# Substitutions in a nanobody designed against a DUF2508 domain-containing protein

A binder at a partly oily, partly charged site must bury hydrocarbon without stranding polar groups that would otherwise be solvated by water. This was the problem posed by a DUF2508 domain-containing protein from Bacillota, whose largely helical site interleaves aliphatic and aromatic side chains with carboxylates and lysines. All structures and binding outcomes described here were computed, and none was measured.

Target sequence: MENALSTYIGKLTGRFSGIKNSIKSEDTGRESQEMLECVQKAMTEWCEAEKFFENVSEPELVDYAIFRIEACKKRYMYLLKKAKDMGIKVDL

Starting nanobody: QVQLQESGGGLVQAGGSLRLSCAVSGIIFSDAYMYWYRQAPGKQRELVAIITPLLSTYYADSAKGRFTISRDNTKNTVYLQMDNLKPEDTAVYYCNAIQDGARYWGQGTQVTVSS

Here is the predicted structure of the unmutated complex.
């Protein structure tokens, strides 16, 4: 039986696979490719922060884990917006 | 204005069950991290349970196996199902939310478990 975290990770992984598969490099320059790699790294870090919370056992770490998730999500959303502002197509 | 309103508290015999609700307005509930805390008289407030926007949960040791947190984003409401209640569960139970770096508290609902 899959738990909610496994389902969540599957959704994030699927979205990132779609980004890689649907991003065309024909007209993208080095700056655009570096931005896409930053978006991918930010998504991975957000996923890792969610996994960290799922495995928290000490009550003193709970708020830290939540704060970390929120920070990673905001950074991902910022970079995604910046990529879209640069005209980079991100399939989400 | 952000409002968190708890309900469902009351008096119950040991071994019984209660379901607490917390209705939330003034924030984007689906993005909120929802917490239940409790505080018995003369004791420090303690964390009971958390549910995240993606439905991951955390339970304090005192709650594991007996309490279940859940949420309904269509009603902007978080719940705490409390089963097999014990007199030591007697406390004021508080709903709490974190969204966009801010923490919001409800007024609390009294739960009293008699032996």
């Amino acid at each position: 039986m899959e738990n909610a975290l496994s389902t969540y990770i599957g959704k994030l992984t699927g979205r990132f696979s779609g980004i890689k598969n649907s991003i065309k490099s024909e007209d993208t320059g080095r700056e655009s490719q570096e931005m896409l790699e930053c978006v991918q790294k930010a998504m991975t870090e957000w996923c890792e922060a969610e996994k960290f919370f799922e495995n928290v056992s000490e009550p003193e770490l709970v708020d830290y884990a939540i704060f970390r998730i929120e920070a990673c999500k905001k950074r991902y959303m910022y970079l995604l917006k910046k990529a879209k502002d640069m005209g980079i197509k991100v399939d989400l | 204005q952000v409002q968190l309103q708890e309900s469902g508290g009351g008096l119950v015999q040991a071994g019984g069950s209660l379901r607490l609700s917390c209705a939330v307005s003034g924030i984007i509930f689906s993005d909120a991290y929802m917490y239940w805390y409790r505080q018995a008289p003369g004791k420090q407030r303690e964390l009971v349970a958390i549910i995240t926007p993606l439905l991951s949960t955390y339970y304090a040791d005192s709650a594991k196996g007996r309490f279940t947190i859940s949420r309904d984003n269509t009603k902007n409401t978080v719940y705490l199902q409390m089963d097999n209640l014990k007199p030591e569960d007697t406390a004021v139970y508080y709903c709490n939310a974190i969204q966009d770096g801010a923490r919001y508290w409800g007024q609390g609902t009294q739960v009293t478990v008699s032996s």

Numbering runs sequentially along each chain, without an antibody scheme. Initially, the binder's Y33 in CDR1 lay against target I66 and I69, and its Y35 hydrogen-bonded to D63. Framework L47 and CDR2 covered target F53 and V62, while CDR3 met D63, E70 and K74. Each mutant was built on and compared with the baseline, the best design up to that point.

## 1. Y35L/D100N

For the Y35L/D100N variant, the interface was predicted to bind worse. Leucine at CDR1 position 35 gave up the hydrogen bond to target D63 and only grazed I66. In CDR3, asparagine removed a like-charge approach to target E70, but lost the backbone bond there and replaced the K74 salt bridge with a hydrogen bond. The cost could not be assigned to either substitution.

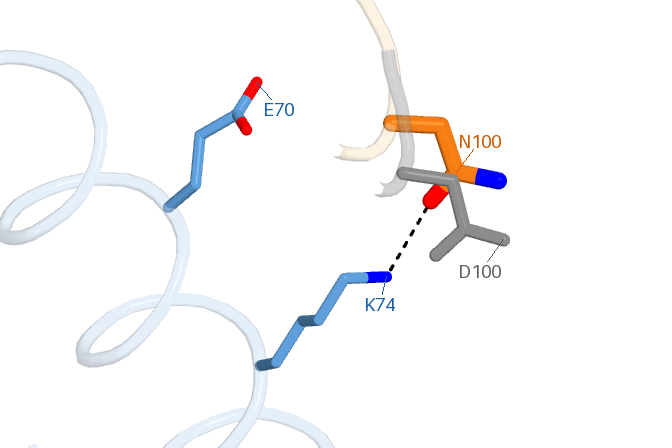
D100N beside target E70 and K74, with the old side chain gray, the new one orange and target residues blue. Throughout, dashed lines are the polar contacts of just the one model drawn; the text goes by what most predictions agree on, which may be fewer bonds.

## 2. T52S/G101K

It would seem that T52S/G101K left predicted affinity far lower. The binder's T52 had rested on target F53, and its G101 backbone had bonded to E70. Serine removes a methyl group and lysine adds a long cation, but the mutant could not be placed reliably, leaving the cause unresolved.

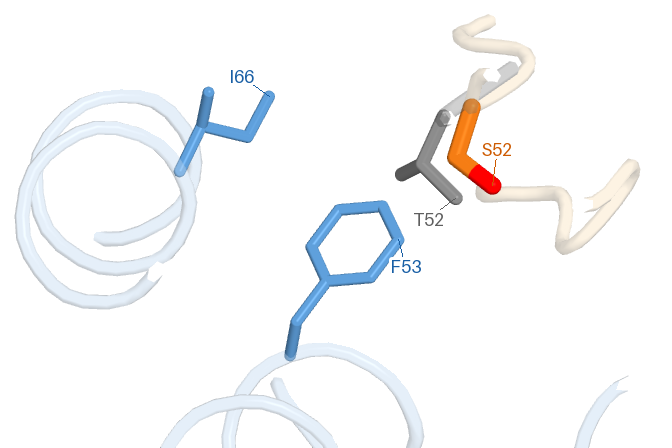
T52S with target F53 and I66.

## 3. L54Y/G101D

The L54Y/G101D pair reduced predicted affinity. The binder adopted a different pose, in which neither new residue kept a consistent hold on the target. Lost were the CDR2 leucine's contacts with target Y8 and E50 and the glycine's bond to E70, a glutamate that an incoming aspartate might repel.

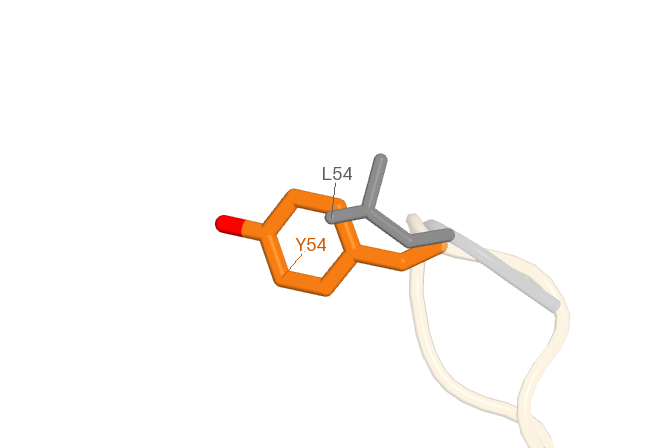
L54Y, with the old binder laid onto the new pose and no target residue close enough to draw.

## 4. T52I/T57Y

For the T52I/T57Y variant, modelled binding was far worse. Both CDR2 threonines had adjoined target F53, T57 only marginally. Larger side chains may have crowded this region, although no dependable pose emerged to support that inference.

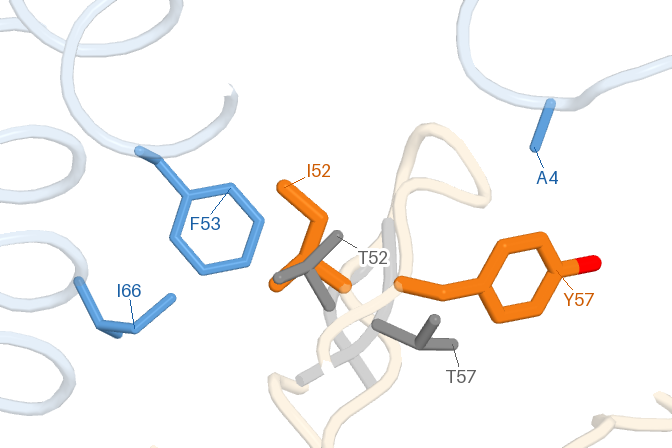
T52I/T57Y with target A4, F53 and I66.

## 5. L54I/Y58M

L54I/Y58M appeared to leave predicted affinity lower. Isoleucine at binder position 54 met target L5 instead of Y8 and E50. Methionine at 58 kept target V62 and reached V56 and S57, but abandoned F53. Preserving hydrophobic character was apparently insufficient when the shapes of these CDR2 side chains changed.

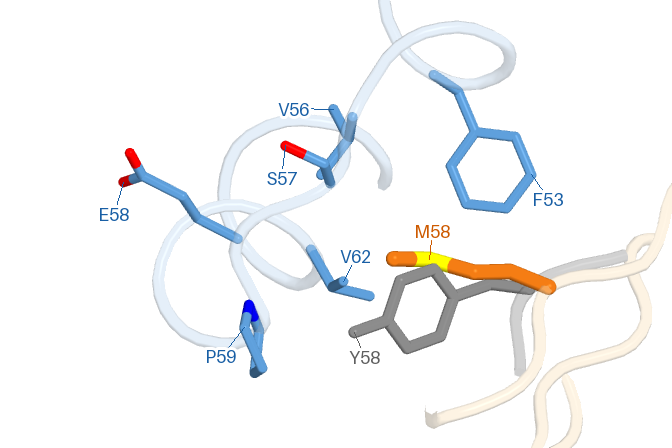
Y58M with target F53, V62 and the V56–P59 stretch.

## 6. L54F/D100N

The L54F/D100N pair was predicted to reduce affinity. A rigid ring replaced the binder leucine beside target Y8 and E50, and a neutral amide replaced the salt-bridge partner of K74. The pose was too uncertain to establish what either did.

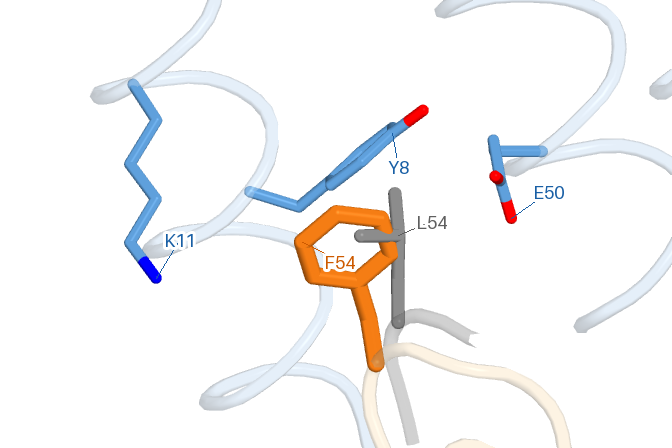
L54F with target Y8, K11 and E50.

## 7. Y33F/Y35L

For the Y33F/Y35L variant, the interface was predicted to bind better, and it became the baseline. The binder's F33 retained target I66 and I69 and added E70. L35 again surrendered the D63 bond, while binder I50 gained target F53 and I98 gained I66. Removing the CDR1 hydroxyls may have eased burial of this greasy patch. Since mutant 1 also carried Y35L, leucine did not guarantee improvement.

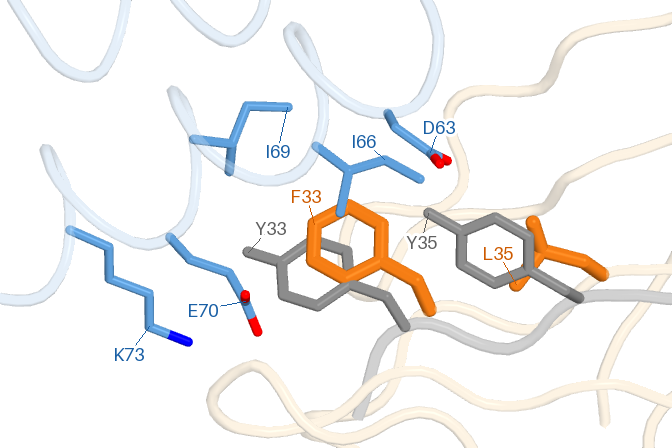
Y33F/Y35L with target D63, I66, I69, E70 and K73.

## 8. D100Y/G101S

It would seem that D100Y/G101S lowered predicted affinity. The binder's Y100 preserved the backbone bond to target E70 but offered K74 no polar contact. S101 merely brushed F67 and E70, without glycine's backbone bond. These losses plausibly outweighed relief from having neighbouring carboxylates.

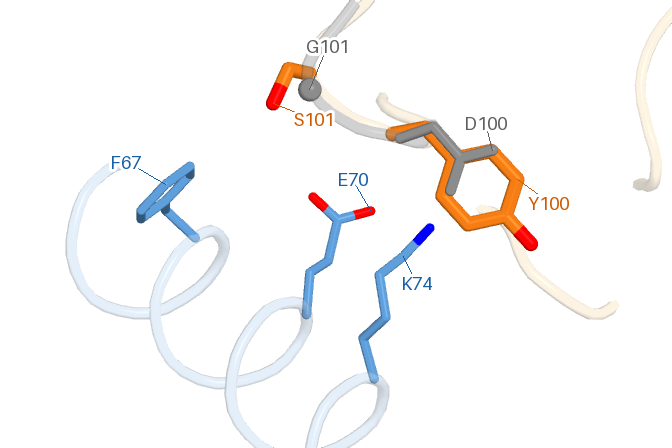
D100Y/G101S with target F67, E70 and K74.

## 9. F33Y/Y58F

The F33Y/Y58F pair sharply reduced predicted affinity. With its hydroxyl restored, binder residue 33 kept target I66 and E70 but lost I69. F58 left target F53 and lay against V56, S57, P59 and V62. Both rings thus lost a hydrophobic partner, and either could have contributed.

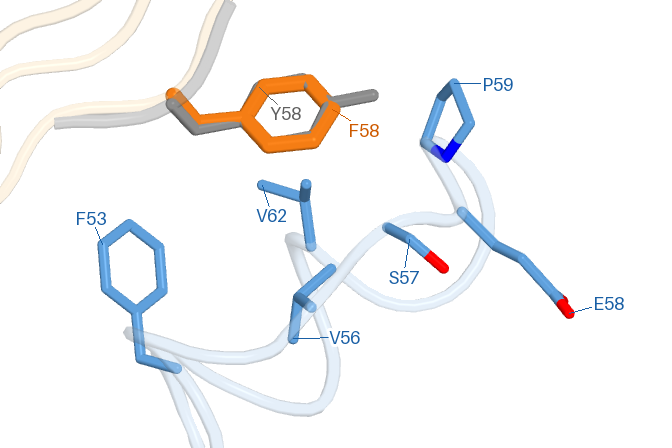
Y58F with target F53, V62 and the V56–P59 stretch.

## 10. D31K/S56D

For the D31K/S56D variant, computed binding was far worse. The binder's D31 had been at the fringe of target K73, and its S56 had touched F53 and hydrogen-bonded to E54. Each substitution put a charge near one of the same sign. Repulsion was a reasonable but unconfirmed explanation, as no trustworthy pose was obtained.

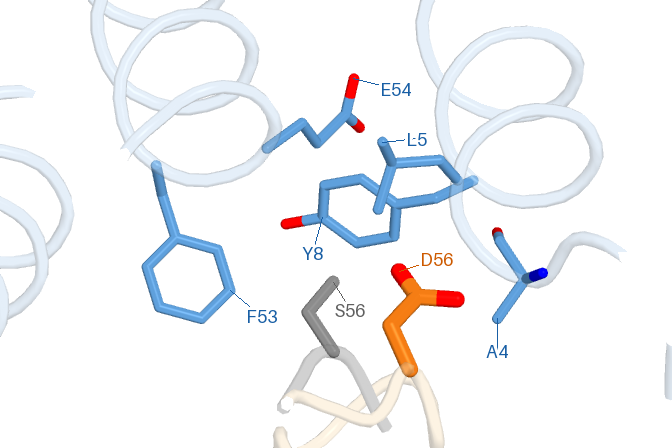
S56D with target A4, L5, Y8, F53 and E54.

## 11. S56N/Y58W

S56N/Y58W seemed to leave predicted affinity lower. The binder's N56 contacted target L5, F53 and E54, exchanging serine's bond to E54 for one to the E50 backbone. W58 retained F53 and V62, added P59 and bonded to the V56 backbone. These apparently richer contacts did not explain the decline.

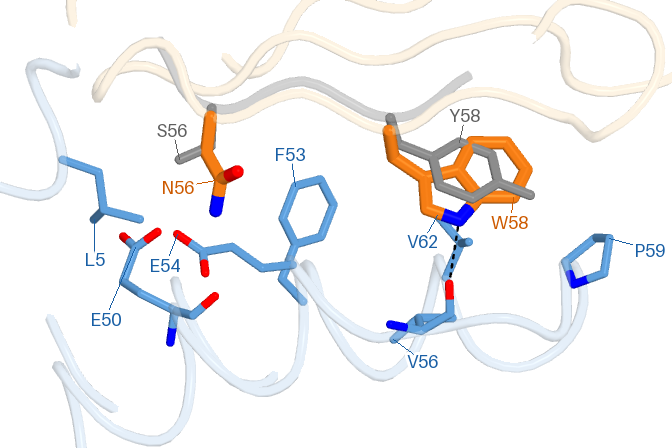
S56N/Y58W with target L5, E50, F53, E54, V56, P59 and V62.

## 12. F33Y/L54M

The F33Y/L54M pair was predicted to reduce affinity greatly. The binder's Y33 hydrogen-bonded to target E70 but lost I69, and the backbone bonds from D100 and G101 to E70 disappeared. The hydroxyl may have competed with CDR3 for that glutamate here. M54 also lost target E50 while keeping Y8, so tyrosine could not be blamed alone.

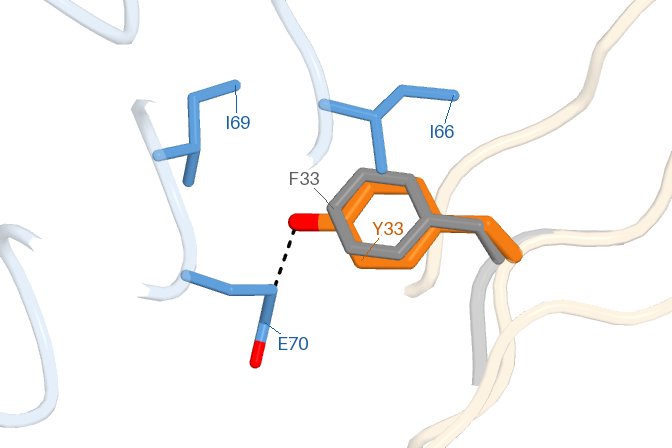
F33Y with target I66, I69 and E70.

## 13. Q99A/D100N

For the Q99A/D100N variant, modelled binding was better, and both substitutions entered the baseline. Binder position 99 remained peripheral to target E70. N100 kept the backbone bond to E70 and hydrogen-bonded to K74, without aspartate's like-charge approach. An amide could plausibly suit both neighbours, but D100N had also appeared in mutants 1 and 6, so any benefit seemed to depend on context.

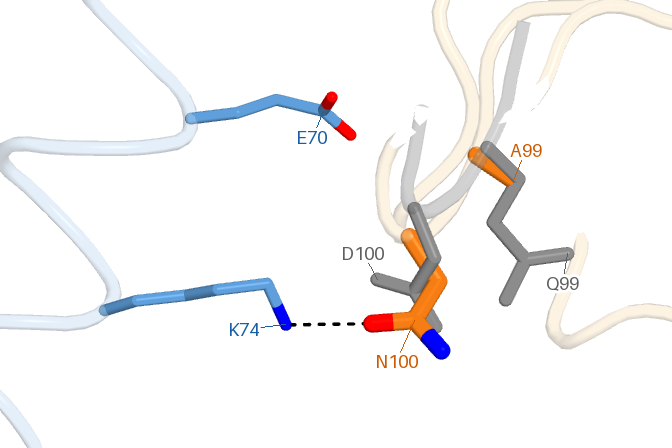
Q99A/D100N with target E70 and K74.

## 14. Y58F/I98W

It would seem that Y58F/I98W left predicted affinity much lower. The binder's F58 held target F53 and V62 and added V56 and P59. In CDR3, W98 kept I66 and F67 and extended to D63. The contacts gave no clear cause, though a bulky indole beside that carboxylate might have hindered its solvation.

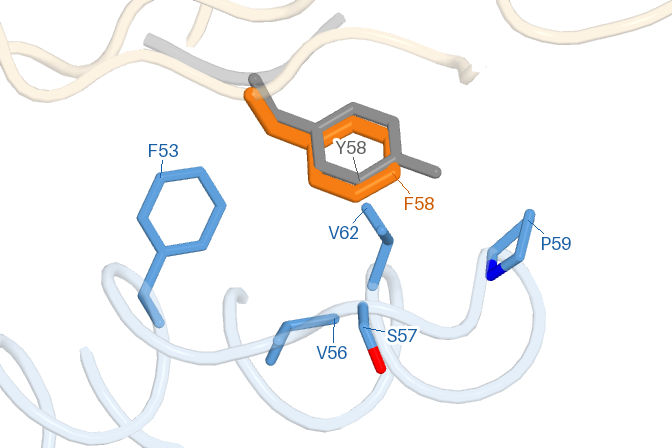
Y58F with target F53, V56, S57, P59 and V62.

## 15. S56I/Y58L

The S56I/Y58L pair reduced predicted affinity. Isoleucine at binder position 56 touched target L5 and F53, as serine did in this baseline, so its extra hydrocarbon found no new partner. L58 kept F53 but lost V62, suggesting that leucine was too short to span the two.

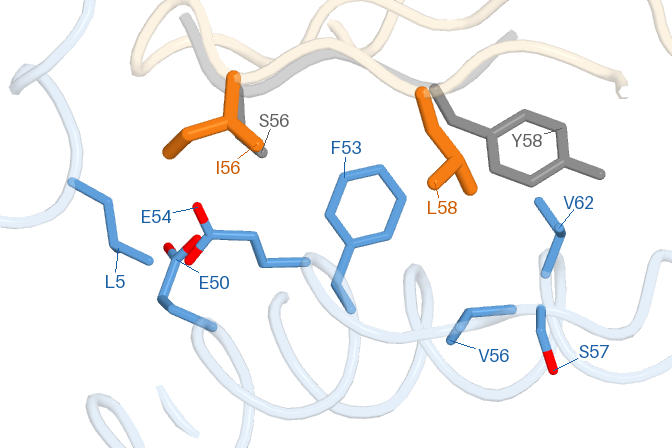
S56I/Y58L with target L5, E50, F53, E54, V56, S57 and V62.

## 16. L35F/N100R

For the L35F/N100R variant, the interface was predicted to bind far worse. The binder's L35 had only skimmed target I66, whereas N100 had bonded to E70 and K74. Arginine might have been repelled by that lysine, but without a credible pose its effect could not be separated from that of the ring.

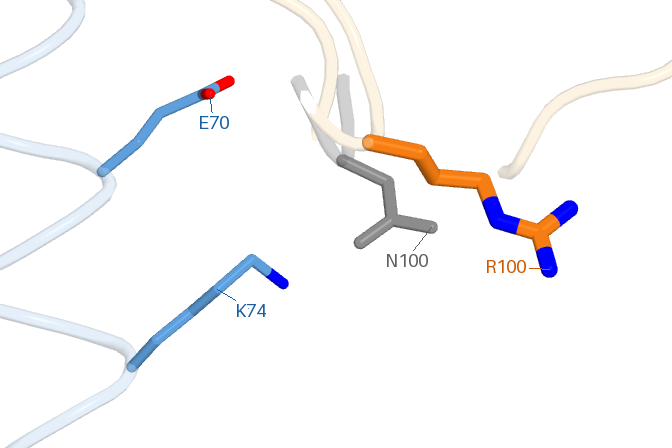
N100R with target E70 and K74.

## 17. I50V/A102R

I50V/A102R appeared to leave predicted affinity higher, and both substitutions were carried forward. The smaller CDR2 valine kept target F53 but released V62 and I66, while binder Y58 gained V56. R102 in CDR3, like the alanine before it, had no persistent target contact. Subtle repacking or long-range attraction to the acidic site was possible, but the contacts did not settle the cause.

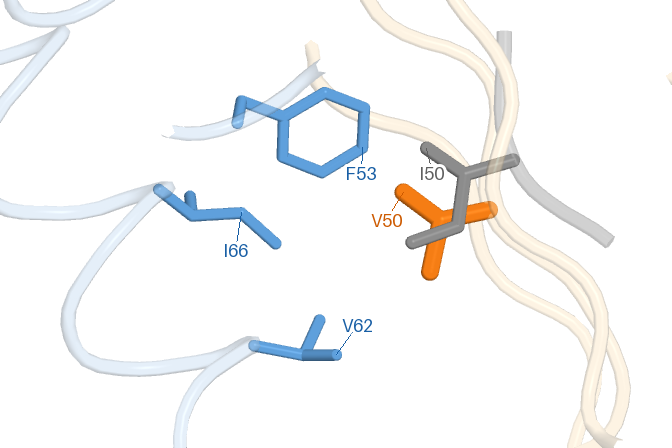
I50V with target F53, V62 and I66.

## 18. N100D/G101F

The N100D/G101F pair was roughly neutral with respect to predicted affinity, and the baseline stood. The binder's D100 restored the salt bridge to target K74, and F101 lay along E70, A71 and K74. Both backbone bonds to E70 survived. Position 101 could therefore accommodate a large side chain in this setting, though without net gain.

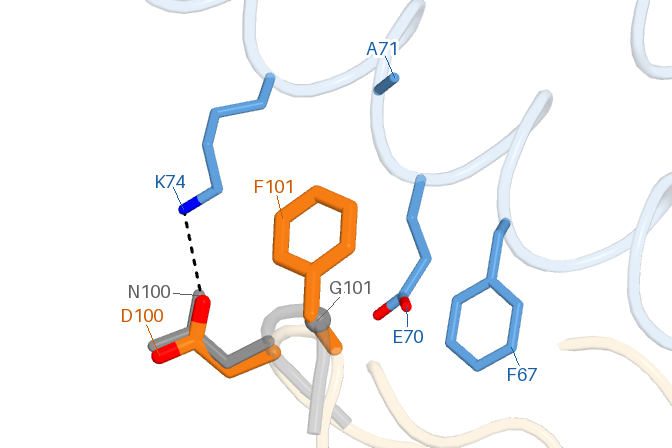
N100D/G101F with target F67, E70, A71 and K74.

## 19. S56E/Y58R

For the S56E/Y58R variant, computed binding was far worse. The binder's E56 stayed on target F53 but brought its charge close to E50 and E54. R58 kept F53 and bonded to the E54 and V56 backbones, yet lost tyrosine's packing against V56, P59 and V62. Repulsion and lost hydrophobic cover probably both contributed.

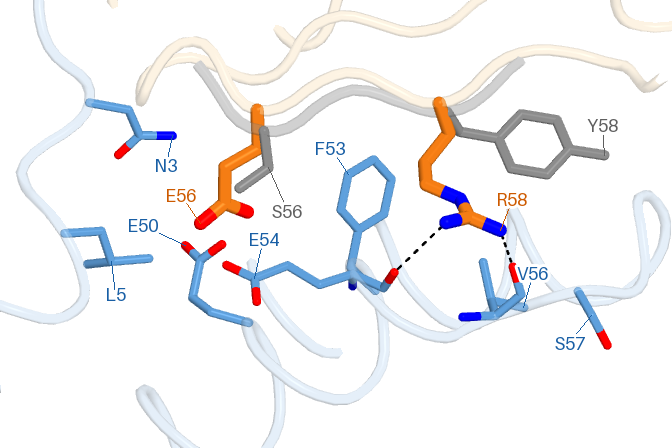
S56E/Y58R with target N3, L5, E50, F53, E54, V56 and S57.

## The resulting design and the requirements of the site

The best design was mutant 17, which carried Y33F/Y35L/I50V/Q99A/D100N/A102R. It was predicted to bind far better than the starting nanobody, with a confidently modelled interface.

Final sequence: QVQLQESGGGLVQAGGSLRLSCAVSGIIFSDAFMLWYRQAPGKQRELVAVITPLLSTYYADSAKGRFTISRDNTKNTVYLQMDNLKPEDTAVYYCNAIANGRRYWGQGTQVTVSS

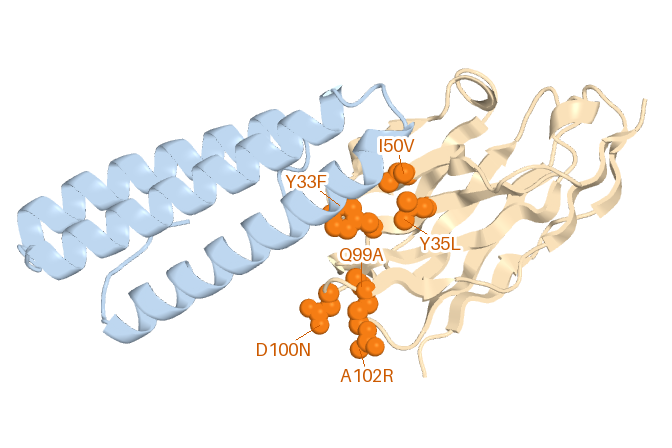
The whole final complex, with the target pale blue, the binder pale orange and side chains that differ from the start as orange spheres.

Because substitutions came in pairs, preferences at single positions remained inferences. The predictions favored a hydrophobic centre, with binder F33 over target I66 and I69, I98 against I66 and F67, and L47 against V62. Target F53 was surrounded by the compact binder residues V50, T52 and S56 and by Y58, whose ring also covered V56, P59 and V62. Binder L54 met target Y8 and E50. Every mutant that replaced T52, L54, S56 or Y58 was predicted to bind worse.

Around this centre, the predictions favored matched polar groups: binder D31 with target K73, R103 with D63, asparagine or aspartate at 100 with K74, and the backbone at 100 and 101 with E70. They argued against acidic side chains at binder position 56, a lysine at 31, a return to tyrosine at 33, and bulky replacements at 98 or 100. Added contacts were a poor guide in themselves, and the favored designs combined a close-fitting hydrophobic surface with intact CDR3 backbone bonds to target E70.